# Designing an antibody against a YopX domain protein

How can an antibody cover exposed hydrophobic side chains while also satisfying the charges around them? That is the problem at this site on a YopX domain-containing protein from Lachnospiraceae, where isoleucine-rich strands lie among acidic and basic residues. Every structure and binding effect here is computed, not measured.

Target: MRIRGFNEKKQEWVIIEITDGGAMVGLENWYDIASCSVGVSTEKADMRGKEVFQGDIILSYSTDIEMEIKYGCYQSYCPEDKCVMNNIGFYAVGETLKDMPIGPLDEYAIVIANTYGK

Starting antibody Fv: VH: QVQLVQSGAEVKKPGSSVKVSCKASGGSLRRVYFSWVRQAPGQGLEWMGGIAPILGTANYAQKFQGRVTITADESTSTAYMELSSLRSEDTAVYYCARSNVENALSPYWRLLGPKIWGQGTTVTVSS VL: QSALTQPASVSASPGQSITISCTGTSSSDLDGEDVSWYQQHPGKAPKLLIFDDNLRASGVSHRFSGSKSGNTASLTISGLQAEDEADYYCASSTDDGPVVFGTGTKVTVL

Structure prediction before any mutation:
Amino acid sequence: MRIRGFNEKKQEWVIIEITDGGAMVGLENWYDIASCSVGVSTEKADMRGKEVFQGDIILSYSTDIEMEIKYGCYQSYCPEDKCVMNNIGFYAVGETLKDMPIGPLDEYAIVIANTYGK
Amino acid sequence: QVQLVQSGAEVKKPGSSVKVSCKASGGSLRRVYFSWVRQAPGQGLEWMGGIAPILGTANYAQKFQGRVTITADESTSTAYMELSSLRSEDTAVYYCARSNVENALSPYWRLLGPKIWGQGTTVTVSS
Amino acid sequence: QSALTQPASVSASPGQSITISCTGTSSSDLDGEDVSWYQQHPGKAPKLLIFDDNLRASGVSHRFSGSKSGNTASLTISGLQAEDEADYYCASSTDDGPVVFGTGTKVTVL
Repeated sequence: MRIRGFNEKKQEWVIIEITDGGAMVGLENWYDIASCSVGVSTEKADMRGKEVFQGDIILSYSTDIEMEIKYGCYQSYCPEDKCVMNNIGFYAVGETLKDMPIGPLDEYAIVIANTYGK
Repeated sequence: QVQLVQSGAEVKKPGSSVKVSCKASGGSLRRVYFSWVRQAPGQGLEWMGGIAPILGTANYAQKFQGRVTITADESTSTAYMELSSLRSEDTAVYYCARSNVENALSPYWRLLGPKIWGQGTTVTVSS
Repeated sequence: QSALTQPASVSASPGQSITISCTGTSSSDLDGEDVSWYQQHPGKAPKLLIFDDNLRASGVSHRFSGSKSGNTASLTISGLQAEDEADYYCASSTDDGPVVFGTGTKVTVL
């Protein structure tokens, strides 16, 4: 599991990785982290190979639609079962769009910003 | 689908000014940049300048500094380019083009290459 | 203005492959910059083919591919067809501004 945070003193993003054994890699740089900058990796890349994190703002390149990547509980409609389903995981939120699963980010998405702004 | 529609062709006398408009239909103005690019007959593409409407920031190519003014009106989704002190050498097709902006609020902001182009506006400067 | 350098013209027969180079100058070094490529037919606006050095824009044929090594970017057109006869431009950021175009290349299909 990979987690990012912004180091306010160094003015740079820092990533820590939690291995299967529970060891933390990169912890020596995990100080002065802005709590509102912290996000978990989707473990997926965008069209340019950039790793996508919770809190990133992605652009659907062909449609010019912007979405925020979130993690949590979201609802989706299942046409086959004709019901609203509760889901847990990464999802995308657009200004005029229903919450949706993130799908294959490397086929359509470009990370263009993040909610922290750095 | 975002489209850019430019104002119509103009015939101008030397020493006058021209103002070309570029209206975006559809799409957000968030994190976008409008460039103005001209092309004289038989010549290549020449970037003149551009603007990020949400930030109000305009950039100008050095060759045009002092003669070109680029503005945007967020409420109408329209960018404008005004070129003053026209000469016969300014006879060209003037294009607007739209880019997405990466990291718009950062000092390390950058453009993805111009993606959506207007139809072009022919400006003829003759005495 | 510091335009990126392209060959003035390139020609080949249908079905052949061509490569168009785009080279930075001292004030417009391409190393570390994203390069885009445009196709322009006579009387038409330019059309984006390639962005971020090697990514095809939506709806662009896989016959078009882009690459960059150091200060030189390349557009390759494989399986050349008559409709590929057009002018081609590269573009990138420079120290002097967020966009500069190359000098342009006329592609002729023999």

HC and LC mark the antibody's heavy and light chains, each numbered sequentially. The parent is the best design so far.

## HC V101->I/E102->I

Q: Does predicted binding rise after HC V101->I/E102->I?

A: Yes, and this mutant becomes the parent. In CDR-H3, position 102 gives up its salt bridge to target R48 but still packs against target I112, which position 101 only grazes, as before. LC D34 and D52 now pair with R48, and HC L112 meets target Y61. Isoleucine plausibly suits the hydrophobic strand while other acids take over the charge.

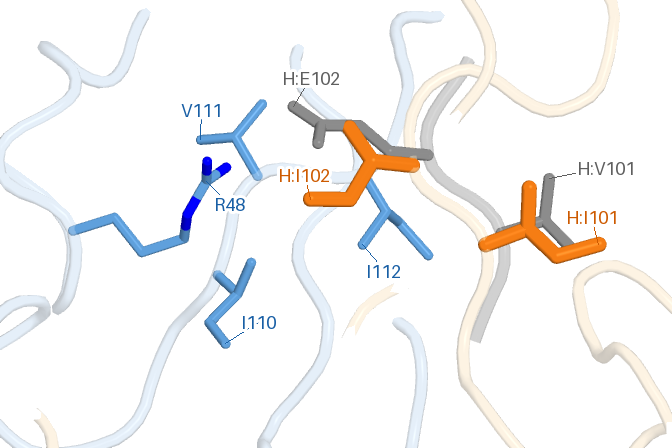
HC V101->I/E102->I near target R48 and I112, with old side chains gray, new ones orange and target residues blue. These views use one predicted model apiece and draw its polar contacts as dashes; only those that persist from model to model count as bonds in the text.

## HC I102->L and LC D52->T

Q: Is HC I102->L with LC D52->T predicted to bind more tightly or more loosely than the parent?

A: Neither, so the parent stays. Leucine still rests on target I112, and threonine in CDR-L2 replaces the salt bridge to target R48 with a hydrogen bond. LC S58 loses target S62. Both changes seem to preserve enough of the original chemistry.

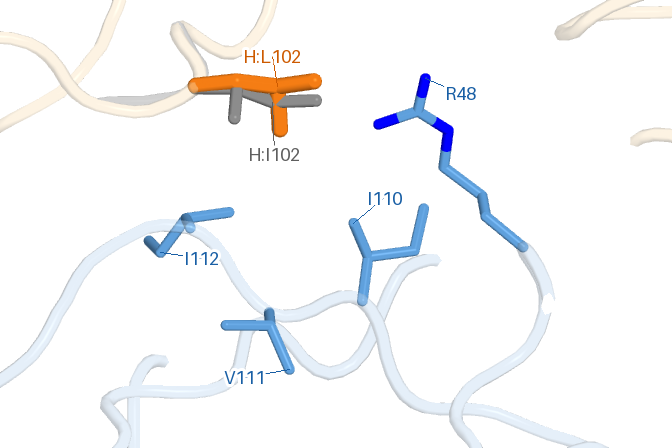
HC I102->L near target I110 and I112.

## HC R110->I/K115->R

Q: Would dropping HC R110->I/K115->R mean missing a better binder?

A: No, predicted binding declines. Isoleucine removes a positive charge near target R48, and arginine keeps lysine's contacts with target Y61 and D64. However, HC N100 loses its hydrogen bond to D64 and HC L112 leaves Y61, which may outweigh the relief.

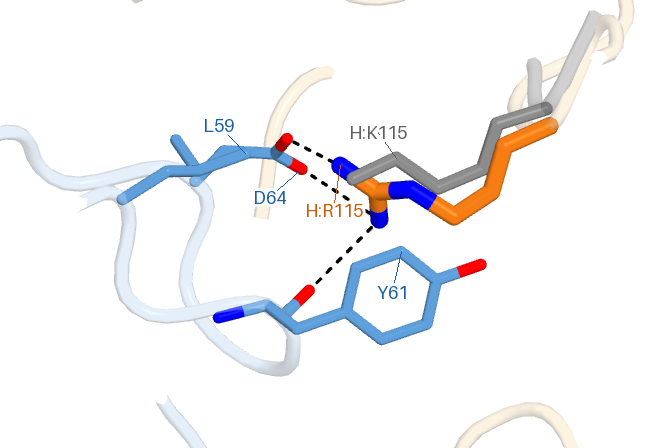
HC K115->R near target Y61 and D64.

## HC R31->Y and LC P98->I

Q: Should I prioritize HC R31->Y with LC P98->I?

A: No, modelled binding falls. Tyrosine in CDR-H1 still lies against target I112 and A113 but cannot form arginine's salt bridge to target E66, a likely cost. LC position 98 makes no lasting contact either way. The HC N100 hydrogen bond and HC L112 packing also disappear.

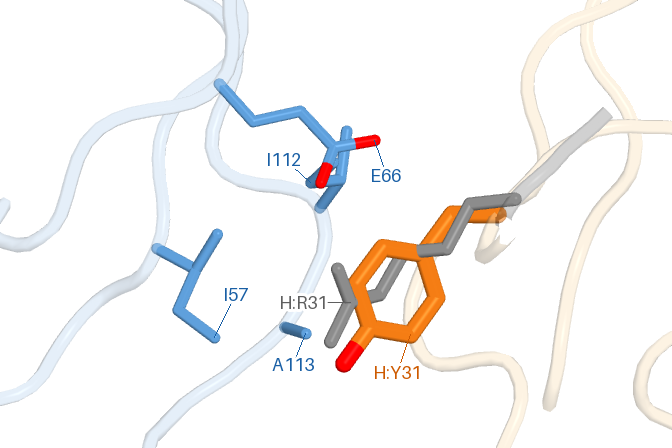
HC R31->Y near target E66, I112 and A113.

## HC N100->Y and LC D52->R

Q: Does predicted binding rise after HC N100->Y with LC D52->R?

A: No, it falls sharply, and the complex cannot be modelled reliably. In the parent, HC N100 touches target L59 and hydrogen-bonds to target D64, while LC D52 pairs with target R48. Tyrosine may be too bulky, and arginine may repel R48.

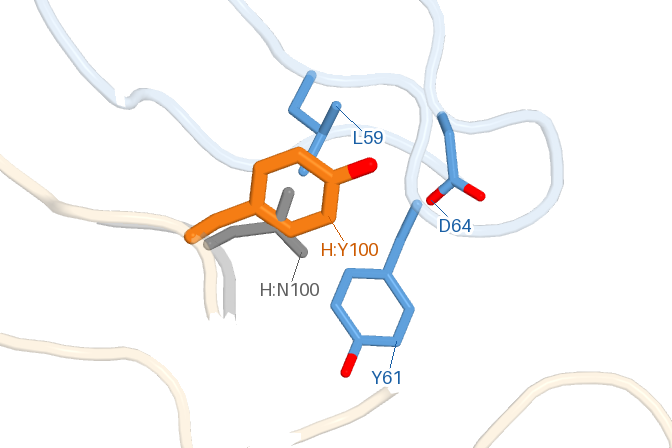
HC N100->Y near target L59 and D64.

## HC A104->W and LC L55->Y

Q: How does HC A104->W with LC L55->Y compare with the parent?

A: It is predicted to bind far more loosely, with no trustworthy placement on the target. The parent's alanine brushes target I112, and its CDR-L2 leucine nestles against target M47 and R48. Either large ring could crowd the interface.

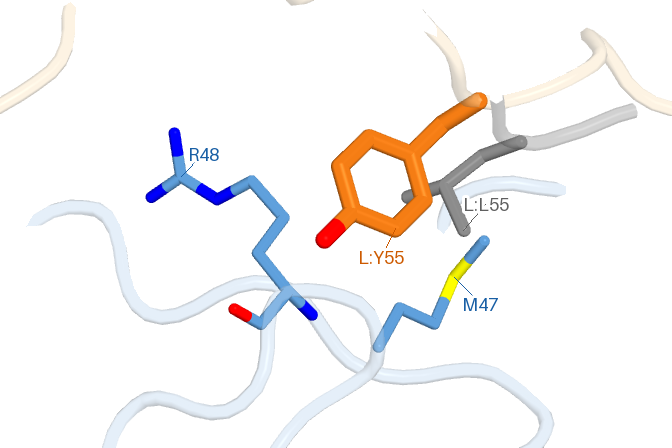
LC L55->Y near target M47 and R48.

## HC N103->R/R110->Q

Q: Would I miss a better binder by skipping HC N103->R/R110->Q?

A: No, expected binding drops steeply. Position 103 loses its backbone hydrogen bond to target I112, and neither new residue holds a stable contact. Removing the like charge near target R48 does not rescue the mutant, perhaps because the loop no longer lies along the strand.

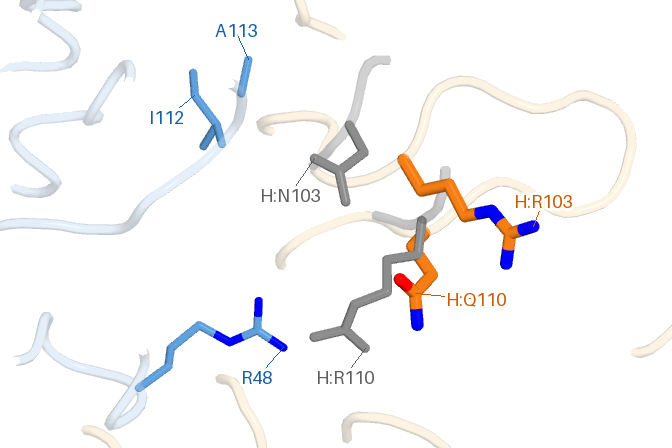
HC N103->R/R110->Q near target R48 and I112.

## HC N103->E/L105->D

Q: Does HC N103->E/L105->D deserve priority?

A: Yes, predicted binding rises, and both changes enter the parent. Aspartate forms a salt bridge to target R48, where leucine had no steady partner. Glutamate keeps the backbone hydrogen bond to target I112, and HC A104 adds its own while packing against that residue. The new charge pair and closer backbone fit probably work together.

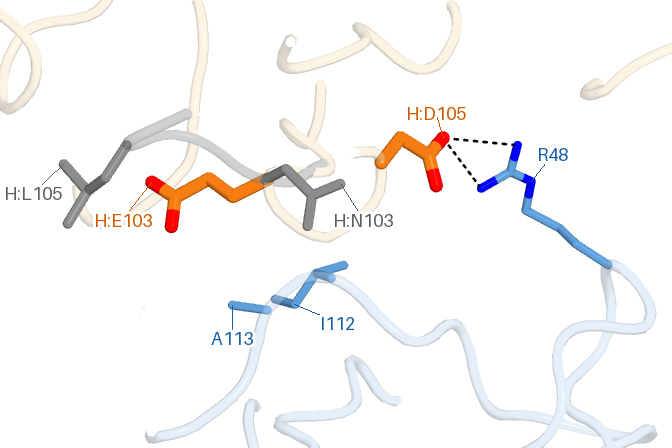
HC N103->E/L105->D near target R48 and I112.

## HC R98->K and LC L55->I

Q: Does computed binding rise after HC R98->K with LC L55->I?

A: No, it falls. Lysine keeps the salt bridge to target D64, and isoleucine still touches target M47 and R48. HC Q1, V2 and S28 gain hydrogen bonds to target T63 or D64, but the HC N100 bond and HC L112 packing are lost. These conservative changes may shift how the antibody sits.

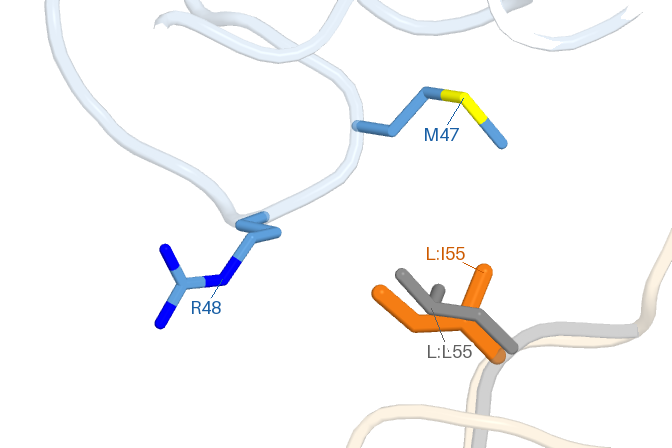
LC L55->I near target M47 and R48.

## HC K115->R and LC L55->Y

Q: Is HC K115->R with LC L55->Y expected to bind more tightly or more loosely?

A: Much more loosely. Arginine retains the contacts with target Y61 and D64, but tyrosine loses target M47, and HC I102 and LC D52 stop packing against target R48. This suggests that the ring fits poorly, although neither change is tested alone.

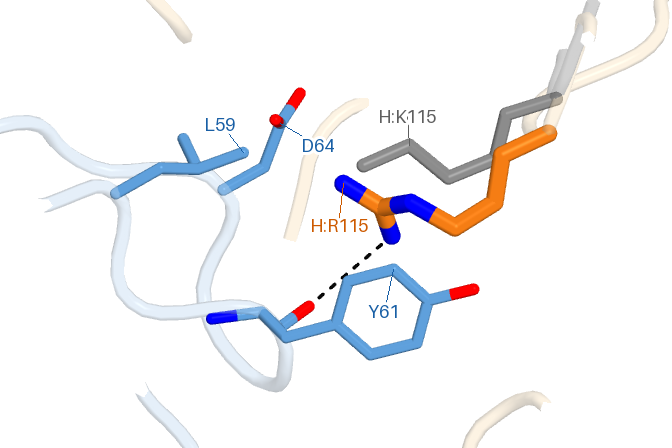
HC K115->R near target Y61 and D64.

## HC P107->G/R110->E

Q: Would leaving out HC P107->G/R110->E cost me a better binder?

A: No, predicted binding is about the same, so the parent stays. Glutamate turns a like-charge encounter with target R48 into a salt bridge, while position 107 remains without a steady partner. HC E103 gains target A113, but HC A104 loses its hydrogen bond and packing with target I112, possibly cancelling the benefit.

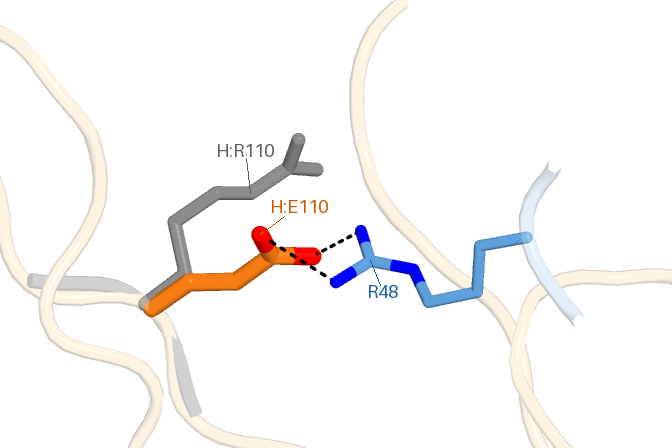
HC R110->E near target R48.

## HC W109->Y/R110->E

Q: Should I prioritize HC W109->Y/R110->E?

A: Not particularly, as modelled binding holds level and the parent stands. Glutamate again pairs with target R48, and neither aromatic at 109 engages the target. LC L48 gains target Y61, while HC I102 leaves R48 and HC A104 stops packing on target I112. The extra salt bridge seems to come at the expense of packing.

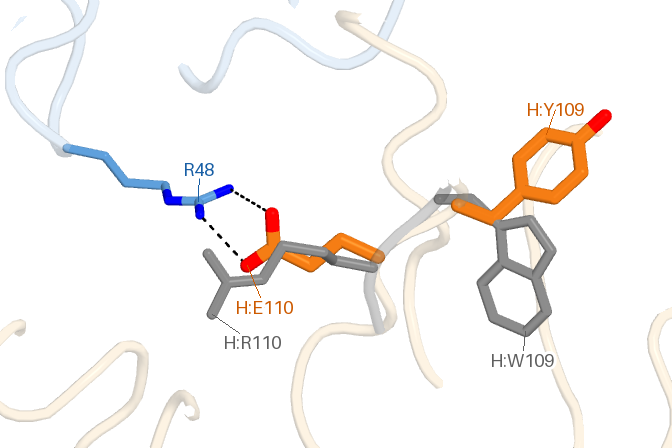
HC W109->Y/R110->E near target R48.

## HC A104->E/Y108->G

Q: Does predicted binding rise after HC A104->E/Y108->G?

A: No, it stays flat, and the parent is kept. Alanine's packing on target V111, I112 and A113 and its backbone bond give way to a glancing touch on target K118. Position 108 has no persistent contact, and HC E103 gains A113. The contacts do not explain why the loss costs so little.

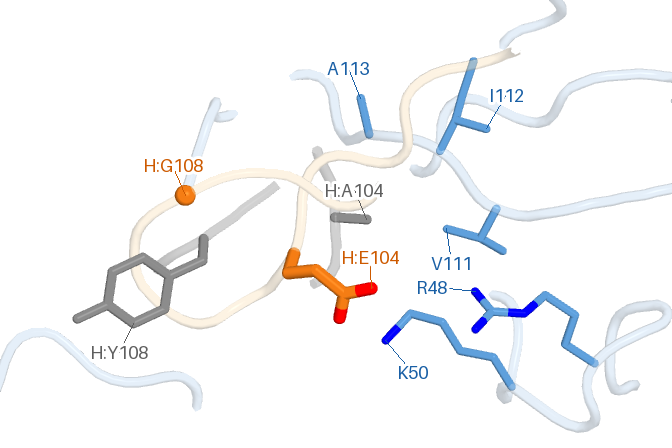
HC A104->E/Y108->G near target V111, I112 and A113.

## HC S106->T/W109->Y

Q: Is HC S106->T/W109->Y predicted to bind more tightly or more loosely?

A: Neither, and the parent remains. Position 106 loses only a faint touch on target K118, and 109 still has no regular partner. Both probably lie outside the working interface.

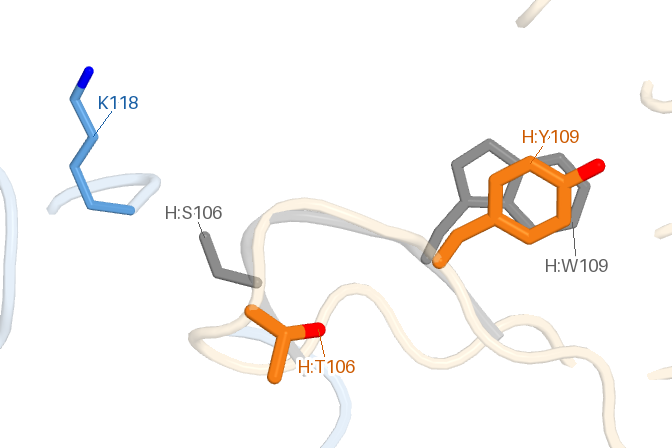
HC S106->T/W109->Y near target K118.

## What this target wants

The best design carries HC V101->I/E102->I/N103->E/L105->D. It is predicted to bind far better than the start, with a confidently modelled interface.

Final design: VH: QVQLVQSGAEVKKPGSSVKVSCKASGGSLRRVYFSWVRQAPGQGLEWMGGIAPILGTANYAQKFQGRVTITADESTSTAYMELSSLRSEDTAVYYCARSNIIEADSPYWRLLGPKIWGQGTTVTVSS VL: QSALTQPASVSASPGQSITISCTGTSSSDLDGEDVSWYQQHPGKAPKLLIFDDNLRASGVSHRFSGSKSGNTASLTISGLQAEDEADYYCASSTDDGPVVFGTGTKVTVL

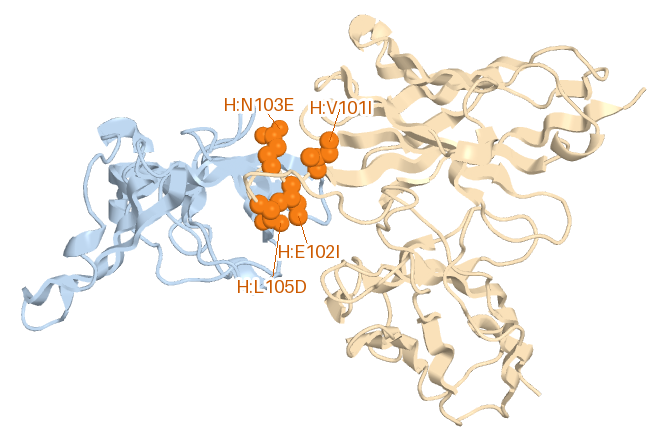
The final complex, with the target pale blue, the antibody pale orange and changed side chains as orange spheres.

Along the strand around target I112, the predictions favor an aliphatic side chain at HC 102 and backbone hydrogen bonding from HC 103. Around target R48 they favor acids at HC 105 and LC 52, where threonine is tolerated, with leucine at LC 55 covering target M47. Another acid at HC 110 brings no net gain.

On the acidic side, they favor keeping HC R31 for target E66, and HC R98, N100 and K115 for target D64, with HC L112 and LC F51 against target Y61.

The mutants predicted to fare worst place large aromatics at HC 100, HC 104 or LC 55, or arginine at HC 103 or LC 52. These are best avoided, though each was tested only alongside another change.